Antibody Fv variants against a PadR family regulator

The target was a PadR N-terminal domain-containing transcription regulator from Bacteroidota.

Target sequence: MKKYQLGEFEEVVLLTICILNNDAYSIAIKDEIESRLARTVSMGALHTALVRLEDKGYLKSFAGESTEERAGRPKRYFKITSLGKKAMQHAKSTRDELWQAIPQTVWQANLATN

Starting Fv: VH: QVQLQESGPGLVKPSETLSLTCTVSGFSMKNHNFHWVRQAPGKGLEWLGVIDGDGGTQYNTPFTSRLTISVDTSKNQFSLKLSSVTAADTAVYYCARYALRALAHWGQGTLVTVSS VL: EIVLTQSPDFQSVTPKEKVTITCRASQSIITALHWYQQKPDQSPKLLIKHASTLESGIPSRFSGSGSGTDFTLTINSLEAEDAATYYCQQSYTGLVTFGQGTKLEIK

Structure prediction before any mutation:
Amino acid sequence: MKKYQLGEFEEVVLLTICILNNDAYSIAIKDEIESRLARTVSMGALHTALVRLEDKGYLKSFAGESTEERAGRPKRYFKITSLGKKAMQHAKSTRDELWQAIPQTVWQANLATN
Amino acid sequence: QVQLQESGPGLVKPSETLSLTCTVSGFSMKNHNFHWVRQAPGKGLEWLGVIDGDGGTQYNTPFTSRLTISVDTSKNQFSLKLSSVTAADTAVYYCARYALRALAHWGQGTLVTVSS
Amino acid sequence: EIVLTQSPDFQSVTPKEKVTITCRASQSIITALHWYQQKPDQSPKLLIKHASTLESGIPSRFSGSGSGTDFTLTINSLEAEDAATYYCQQSYTGLVTFGQGTKLEIK
Repeated sequence: MKKYQLGEFEEVVLLTICILNNDAYSIAIKDEIESRLARTVSMGALHTALVRLEDKGYLKSFAGESTEERAGRPKRYFKITSLGKKAMQHAKSTRDELWQAIPQTVWQANLATN
Repeated sequence: QVQLQESGPGLVKPSETLSLTCTVSGFSMKNHNFHWVRQAPGKGLEWLGVIDGDGGTQYNTPFTSRLTISVDTSKNQFSLKLSSVTAADTAVYYCARYALRALAHWGQGTLVTVSS
Repeated sequence: EIVLTQSPDFQSVTPKEKVTITCRASQSIITALHWYQQKPDQSPKLLIKHASTLESGIPSRFSGSGSGTDFTLTINSLEAEDAATYYCQQSYTGLVTFGQGTKLEIK
């Protein structure tokens, strides 16, 4: 079985594309990440992640319709694929399994004092 | 020009199913999100649900057992069915389209009265 | 569920005055808040998107501000045609909610 490969920032980008759902173009993705996560994102880093995610088959892109756009030139939108959904779900499941395996004693002494 | 037009019966008997269609013109429905919103007489706006061009749906919680939204992209239409209606379902029903997470395009609305 | 509470529910206003309507969210929605105008027997009309961006074709006397939980719609010199009901709407989650509405009438 082939292991899904999804970096931390790539996962953030995929999640953000799902949140935007059909409204996910580059500037919107950048703005949403920065707003929700208080995290600075360069357009260069975002484009690199989008290219890599599309190359992995986790995203597909399409041009929006010009009759809907104020600026005239259609924006390029991104949509998660079925494979991208599986990769995201696997990343979440793996993290959840590790969280569930943490002994309860780790949490009890330190959370109350800080 | 983007246009949305609601159609369907204006009168529905209690316990029956309310059925409406929204016809979209001026663009393809592919890769867009379409909403149903209603407004009881003298009341505020109430969101019912959304459908995308792939048929994915999400419904407002009180309506999950009674509401079905469907899409027919070949006819440029999406539809609403609300089962087991009562007088509380009397409202003007609007179809609308999201653009950039806001409801930028609205139909004119159609009044549906639930009465014996 | 994200609840939006508008204030006031109703306001009788004088032409040319500044009018302020507020919308408070039950949790932070960052700037995912939009404003609509609805005149009697008409469909809602989008005025402001993303808290502060004026929709094309809307007069510049309308403005929006705020982020997080507290948002404001301002009409900076009321005209008679602005008598309507105003709604806020959040898009932070996939479950859309509206505020209860604020009705403005002309004195």

Numbering runs sequentially along each chain. Binder residues carry the label VH or VL, and unlabelled residues belong to the target. The site included a polar loop (Asn21, Asn22, Asp23, Tyr25), the helical residues Ser35 and Arg36, the strand residues Phe62 and Lys79, and the acidic pair Glu65 and Glu68.

None of these antibodies was made or assayed, so all structures and outcomes are predictions. Each variant was built on and compared with the template, the best design up to that point.

1. VH L100D replaced a CDR-H3 leucine that lay against Tyr25 and hydrogen-bonded to Asp23 through its backbone. The variant outperformed the start in silico and became the template. The aspartate kept only the backbone bond, but neighbouring VH Arg101 now rested against Leu20 and Asp23, suggesting that the loop had settled more closely.

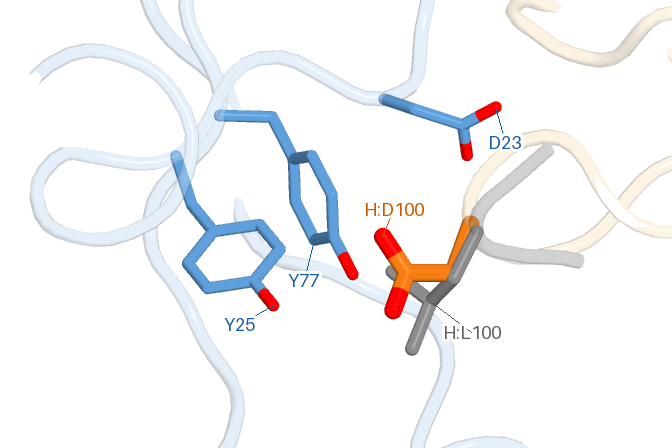
VH L100D with Asp23, Tyr25 and Tyr77, showing the old side chain in gray, the new one in orange and target residues in blue. Only one of the repeated predictions is pictured each time, with dashes for its possible hydrogen bonds; the text counts only contacts that most of the models share.

2. VL Y92T changed a CDR-L3 tyrosine that packed against Arg36 and made a backbone hydrogen bond to it. This was predicted to destabilize the complex greatly and was dropped. The variant could not be placed reliably on the target, so its contacts were unknown. Short, branched threonine may have been unable to cover the arginine.

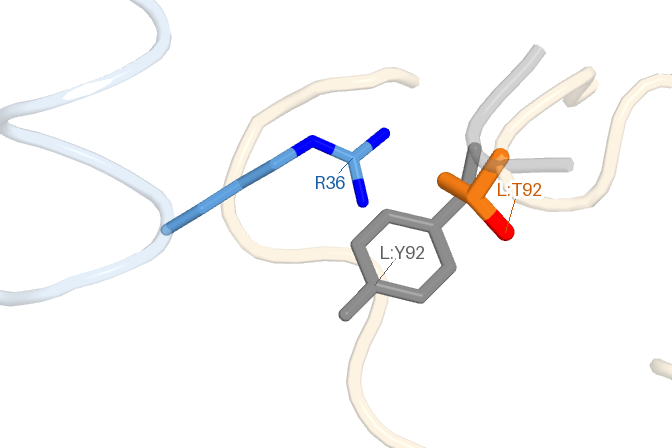
VL Y92T near Arg36, overlaid on the template's pose.

3. VH S28D altered a CDR-H1 serine that only grazed Glu65. Predicted binding was about the same, and the template stayed. The aspartate remained just as peripheral, while VH Arg97 lost its salt bridge to Glu68, apparently at little cost.

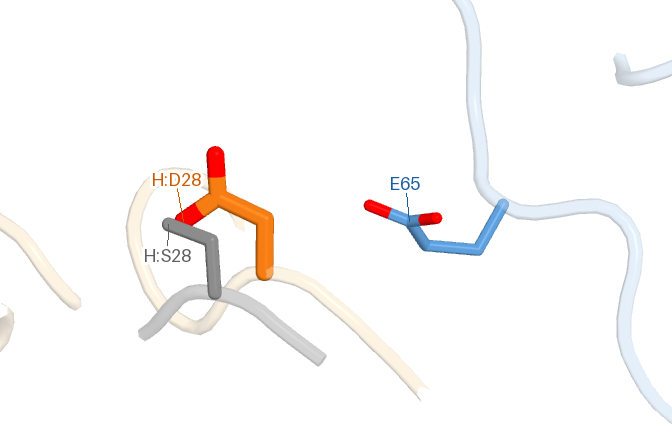
VH S28D beside Glu65.

4. VH H32F + VH N33V + VH A99G + VL S56R came together. In CDR-H1, VH Asn33 had hydrogen-bonded to Asn22 and the Asn21 backbone. The others made glancing contacts: VH His32 with Asn22, Glu65 and Glu68, VH Ala99 with Asp23, and VL Ser56 with Arg70. The variant was expected to be a far weaker binder and was discarded. VH Val33 lay against both asparagines without bonding to them, and the other three stayed marginal. The lost hydrogen bonds were the likeliest cause, despite new links from VH Asn31 to Asn22 and VH Arg97 to Glu65, but no change was isolated.

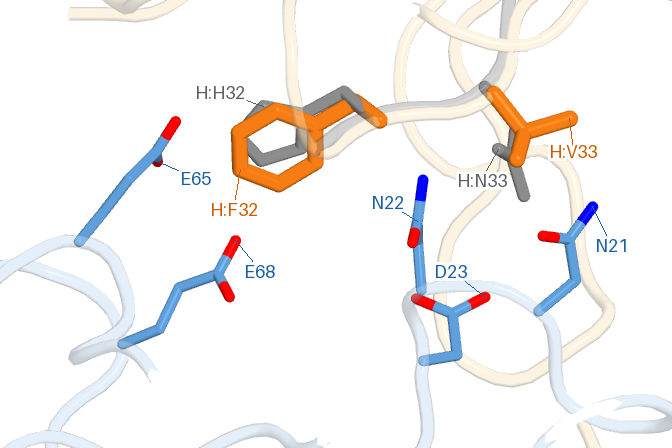
VH N33V + VH H32F with Asn21, Asn22, Asp23, Glu65 and Glu68.

5. VH Y98Q + VH A99Q replaced two CDR-H3 residues that brushed Asp23. The pair was predicted to stabilize the complex and was carried forward. VH Gln98 hydrogen-bonded to Asp23, VH Gln99 skimmed Asp23 and Thr67, and the bridge from VH Arg97 to Glu68 disappeared. An amide donor suits a carboxylate, which may explain the gain, although either change could have contributed.

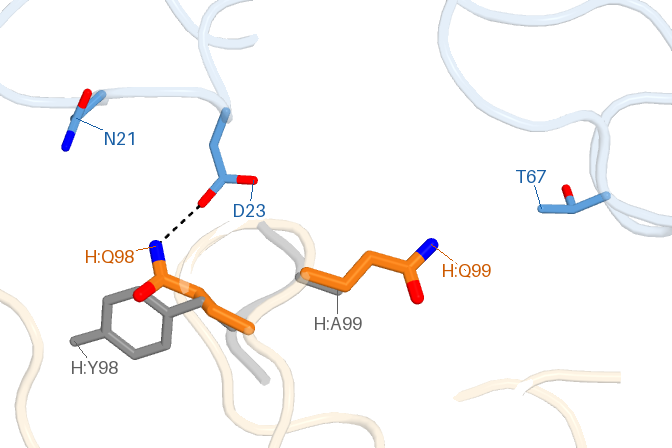
VH Y98Q + VH A99Q with Asn21, Asp23 and Thr67.

6. VH F27R exchanged a CDR-H1 ring that rested on Glu65. The variant roughly matched the template in silico and was not adopted. Arginine kept the packing and formed salt bridges with Glu65 and Glu68. These may have only repaid the cost of stripping water from the charges.

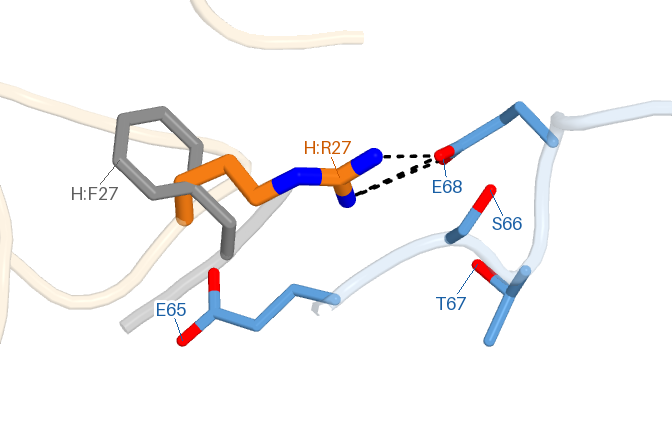
VH F27R with Glu65, Ser66, Thr67 and Glu68.

7. VH D54Q + VH D100V replaced two aspartates. The first, in CDR-H2, formed a salt bridge with Lys79, and the second by now hydrogen-bonded to Tyr25 as well as Asp23. The variant underperformed badly in silico and was set aside. VH Gln54 scarcely reached Lys79, and VH Val100 retained only the backbone bond to Asp23. Probably one or both carboxylates mattered.

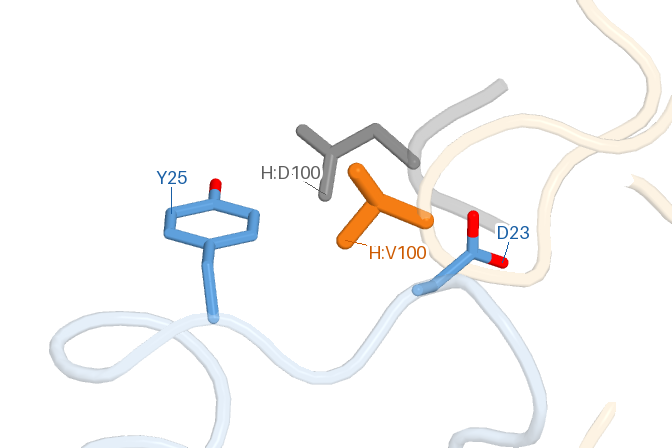
VH D100V with Asp23 and Tyr25.

8. VH H32Y enlarged a residue in light contact with Asn22 and Glu65. Modelled stability hardly moved, so the histidine stayed. Tyrosine leaned on Glu65 while VH Asp100 lost its bond to Tyr25, and the two effects may have cancelled.

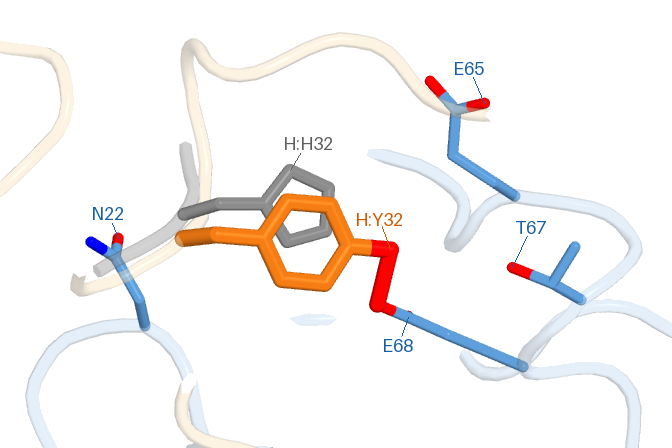
VH H32Y with Asn22, Glu65, Thr67 and Glu68.

9. VH N31T + VH R101K + VL A32K + VL S56K spanned both chains. VH Asn31 had rested on Phe62, while VH Arg101 touched Leu20 and bonded to Asp23 and the Ile19 backbone. Neither VL residue had a lasting contact. Expected to be a stronger binder, this variant became the template. Both VH replacements preserved their contacts, VH Asp52 gained a hydrogen bond to Asn21, and VL Lys56 remained unengaged. In CDR-L1, VL Lys32 reached the helix, forming a salt bridge with Glu32 and a hydrogen bond to Ser35. That was a plausible source of the gain, though it was never tried alone.

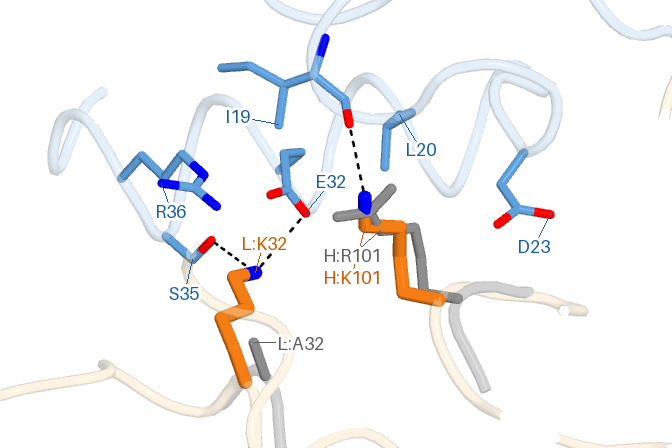
VH R101K + VL A32K with Ile19, Leu20, Asp23, Glu32, Ser35 and Arg36.

10. VL K56R + VL Y92M changed the unengaged CDR-L2 lysine and the tyrosine on Arg36. Predicted binding held about level, and neither change was kept. VL Arg56 found no steady partner, while VL Met92 reproduced both the packing and the backbone bond. Set beside threonine, this suggested that reach mattered more than an aromatic ring.

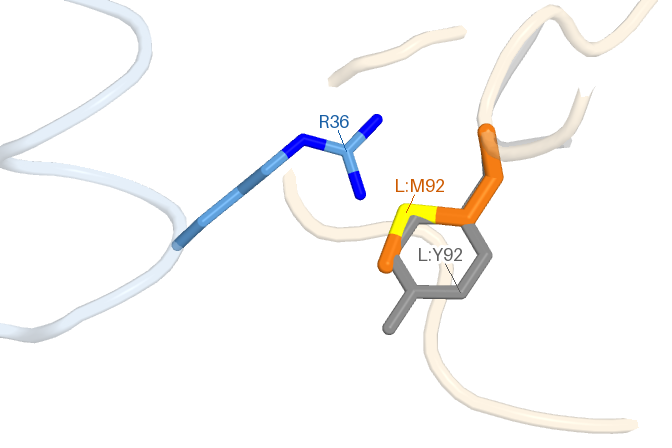
VL Y92M beside Arg36.

11. VH K101D + VL I30F replaced the lysine contacting Ile19, Leu20 and Asp23, and a CDR-L1 isoleucine lying on Ser35 and Arg36. A large destabilization was predicted, and the template stood. VL Phe30 kept the packing, but VH Asp101 lost Ile19 and Leu20 and sat close to Asp23 and Glu32, making repulsion a likely cause. In addition, VL Lys32 lost its Ser35 bond and approached the like-charged Arg36, and VH Asp52 lost its bond to Asn21.

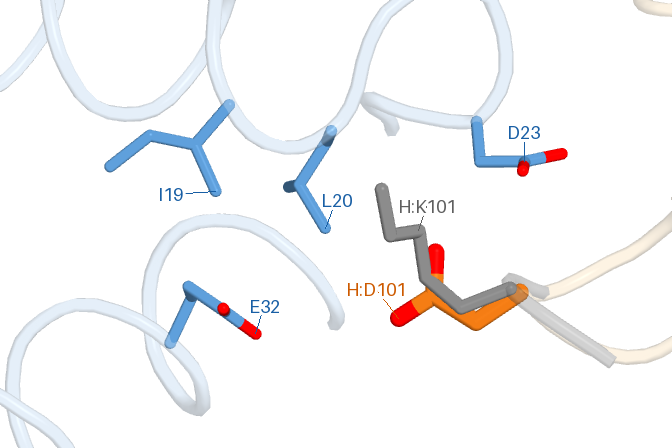
VH K101D with Ile19, Leu20, Asp23 and Glu32.

12. VH Q98K + VL S91R altered the glutamine bonded to Asp23 and a serine at the fringe of Arg36. The pair underperformed in silico and was rejected. VH Lys98 bridged to Asp23 and bonded to the Leu20 and Asn21 backbones, and VH Lys101 gained a bridge to Glu32. However, VH Asp52 and VH Asp100 lost their bonds to Asn21 and Tyr25, respectively. VL Arg91 grazed Arg36, which VL Lys32 also approached. Crowded positive charges and disturbed bonds may have outweighed the additions.

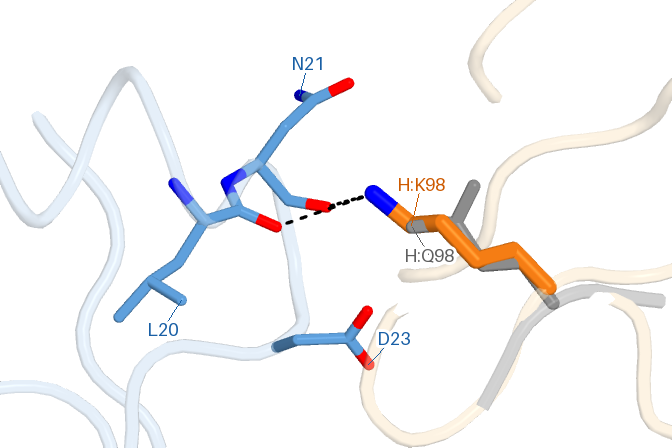
VH Q98K with Leu20, Asn21 and Asp23.

13. VH T31V + VH Q98G + VL I30L + VL Y92H changed the VH partners of Phe62 and Asp23 and two VL residues covering Ser35 and Arg36. Much weaker binding was expected, and none was retained. VH Val31 shifted to Tyr77, VH Gly98 lost the Asp23 bond, VL Leu30 left Ser35, and VL His92 kept only its backbone bond to Arg36. VH Asp52 also released Asn21. Several losses probably added up.

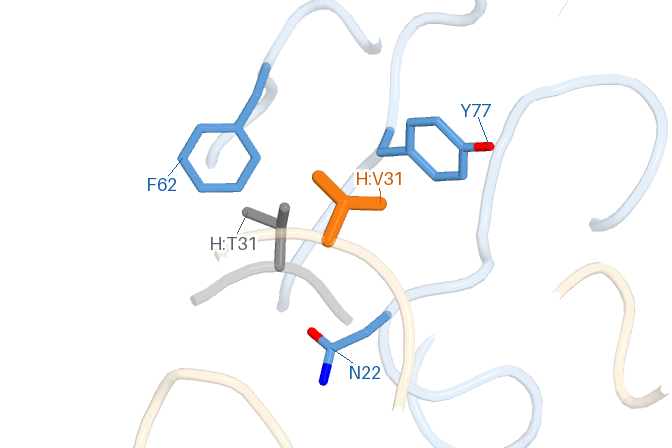
VH T31V with Asn22, Phe62 and Tyr77.

14. VH K30T + VH K101R replaced a lysine that brushed Asn22 and restored arginine beside Ile19, Leu20 and Asp23. The variant performed much like the template in silico and did not replace it. VH Thr30 had no stable contact, and VH Arg101 matched the lysine's interactions, suggesting that either long cation served.

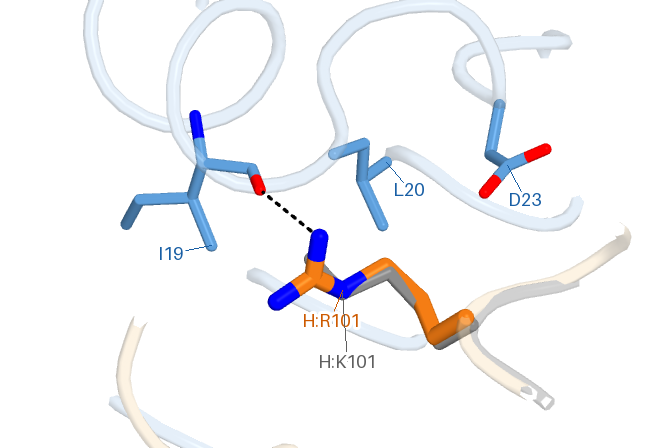
VH K101R with Ile19, Leu20 and Asp23.

15. VH K30T + VH T31N combined the same change near Asn22 with a return to asparagine against Phe62. Predicted stability was essentially unchanged, so the template remained. VH Thr30 skimmed Lys79, VH Asn31 still lay on Phe62, and VH Asp52 lost its Asn21 bond, which therefore seemed dispensable.

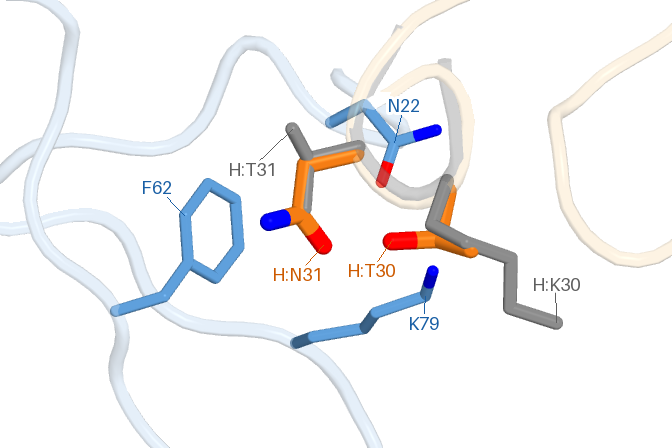
VH T31N + VH K30T with Asn22, Phe62 and Lys79.

The best design overall was variant 9, which far outperformed the start in silico and had a confidently modelled interface. It carried VH N31T + VH Y98Q + VH A99Q + VH L100D + VH R101K + VL A32K + VL S56K.

Final Fv: VH: QVQLQESGPGLVKPSETLSLTCTVSGFSMKTHNFHWVRQAPGKGLEWLGVIDGDGGTQYNTPFTSRLTISVDTSKNQFSLKLSSVTAADTAVYYCARQQDKALAHWGQGTLVTVSS VL: EIVLTQSPDFQSVTPKEKVTITCRASQSIITKLHWYQQKPDQSPKLLIKHASTLEKGIPSRFSGSGSGTDFTLTINSLEAEDAATYYCQQSYTGLVTFGQGTKLEIK

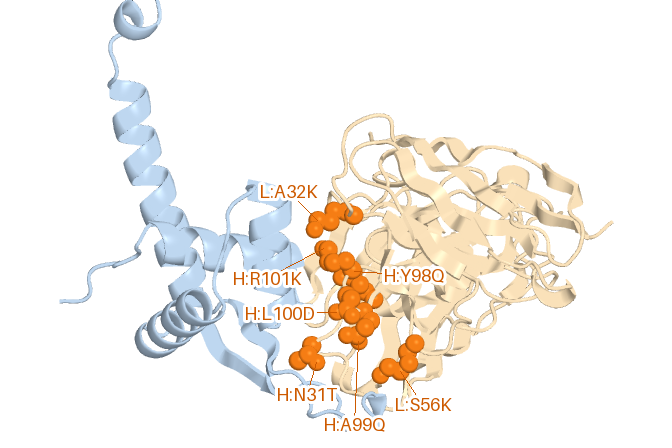
The final complex, with the target in pale blue, the binder in pale orange and side chains that differ from the start as orange spheres.

The predictions favored polar partners for the loop from Asn21 to Tyr25: asparagine at VH 33, glutamine at VH 98 and aspartate at VH 100, the last despite its closeness to Asp23. They also favored complementary charges, with lysine or arginine at VH 101, lysine at VL 32 facing Glu32, and aspartate at VH 54 facing Lys79. Along the helix, VL Ile30 and either tyrosine or methionine at VL 92 supplied the packing. Many of these preferences were inferred from combined changes.

The predictions argued against threonine at VL 92, an acid at VH 101, valine in place of the hydrogen-bonding residues at VH 33 and VH 100, and more positive charge near Arg36. Extra contacts with Glu65 and Glu68 brought no clear predicted benefit.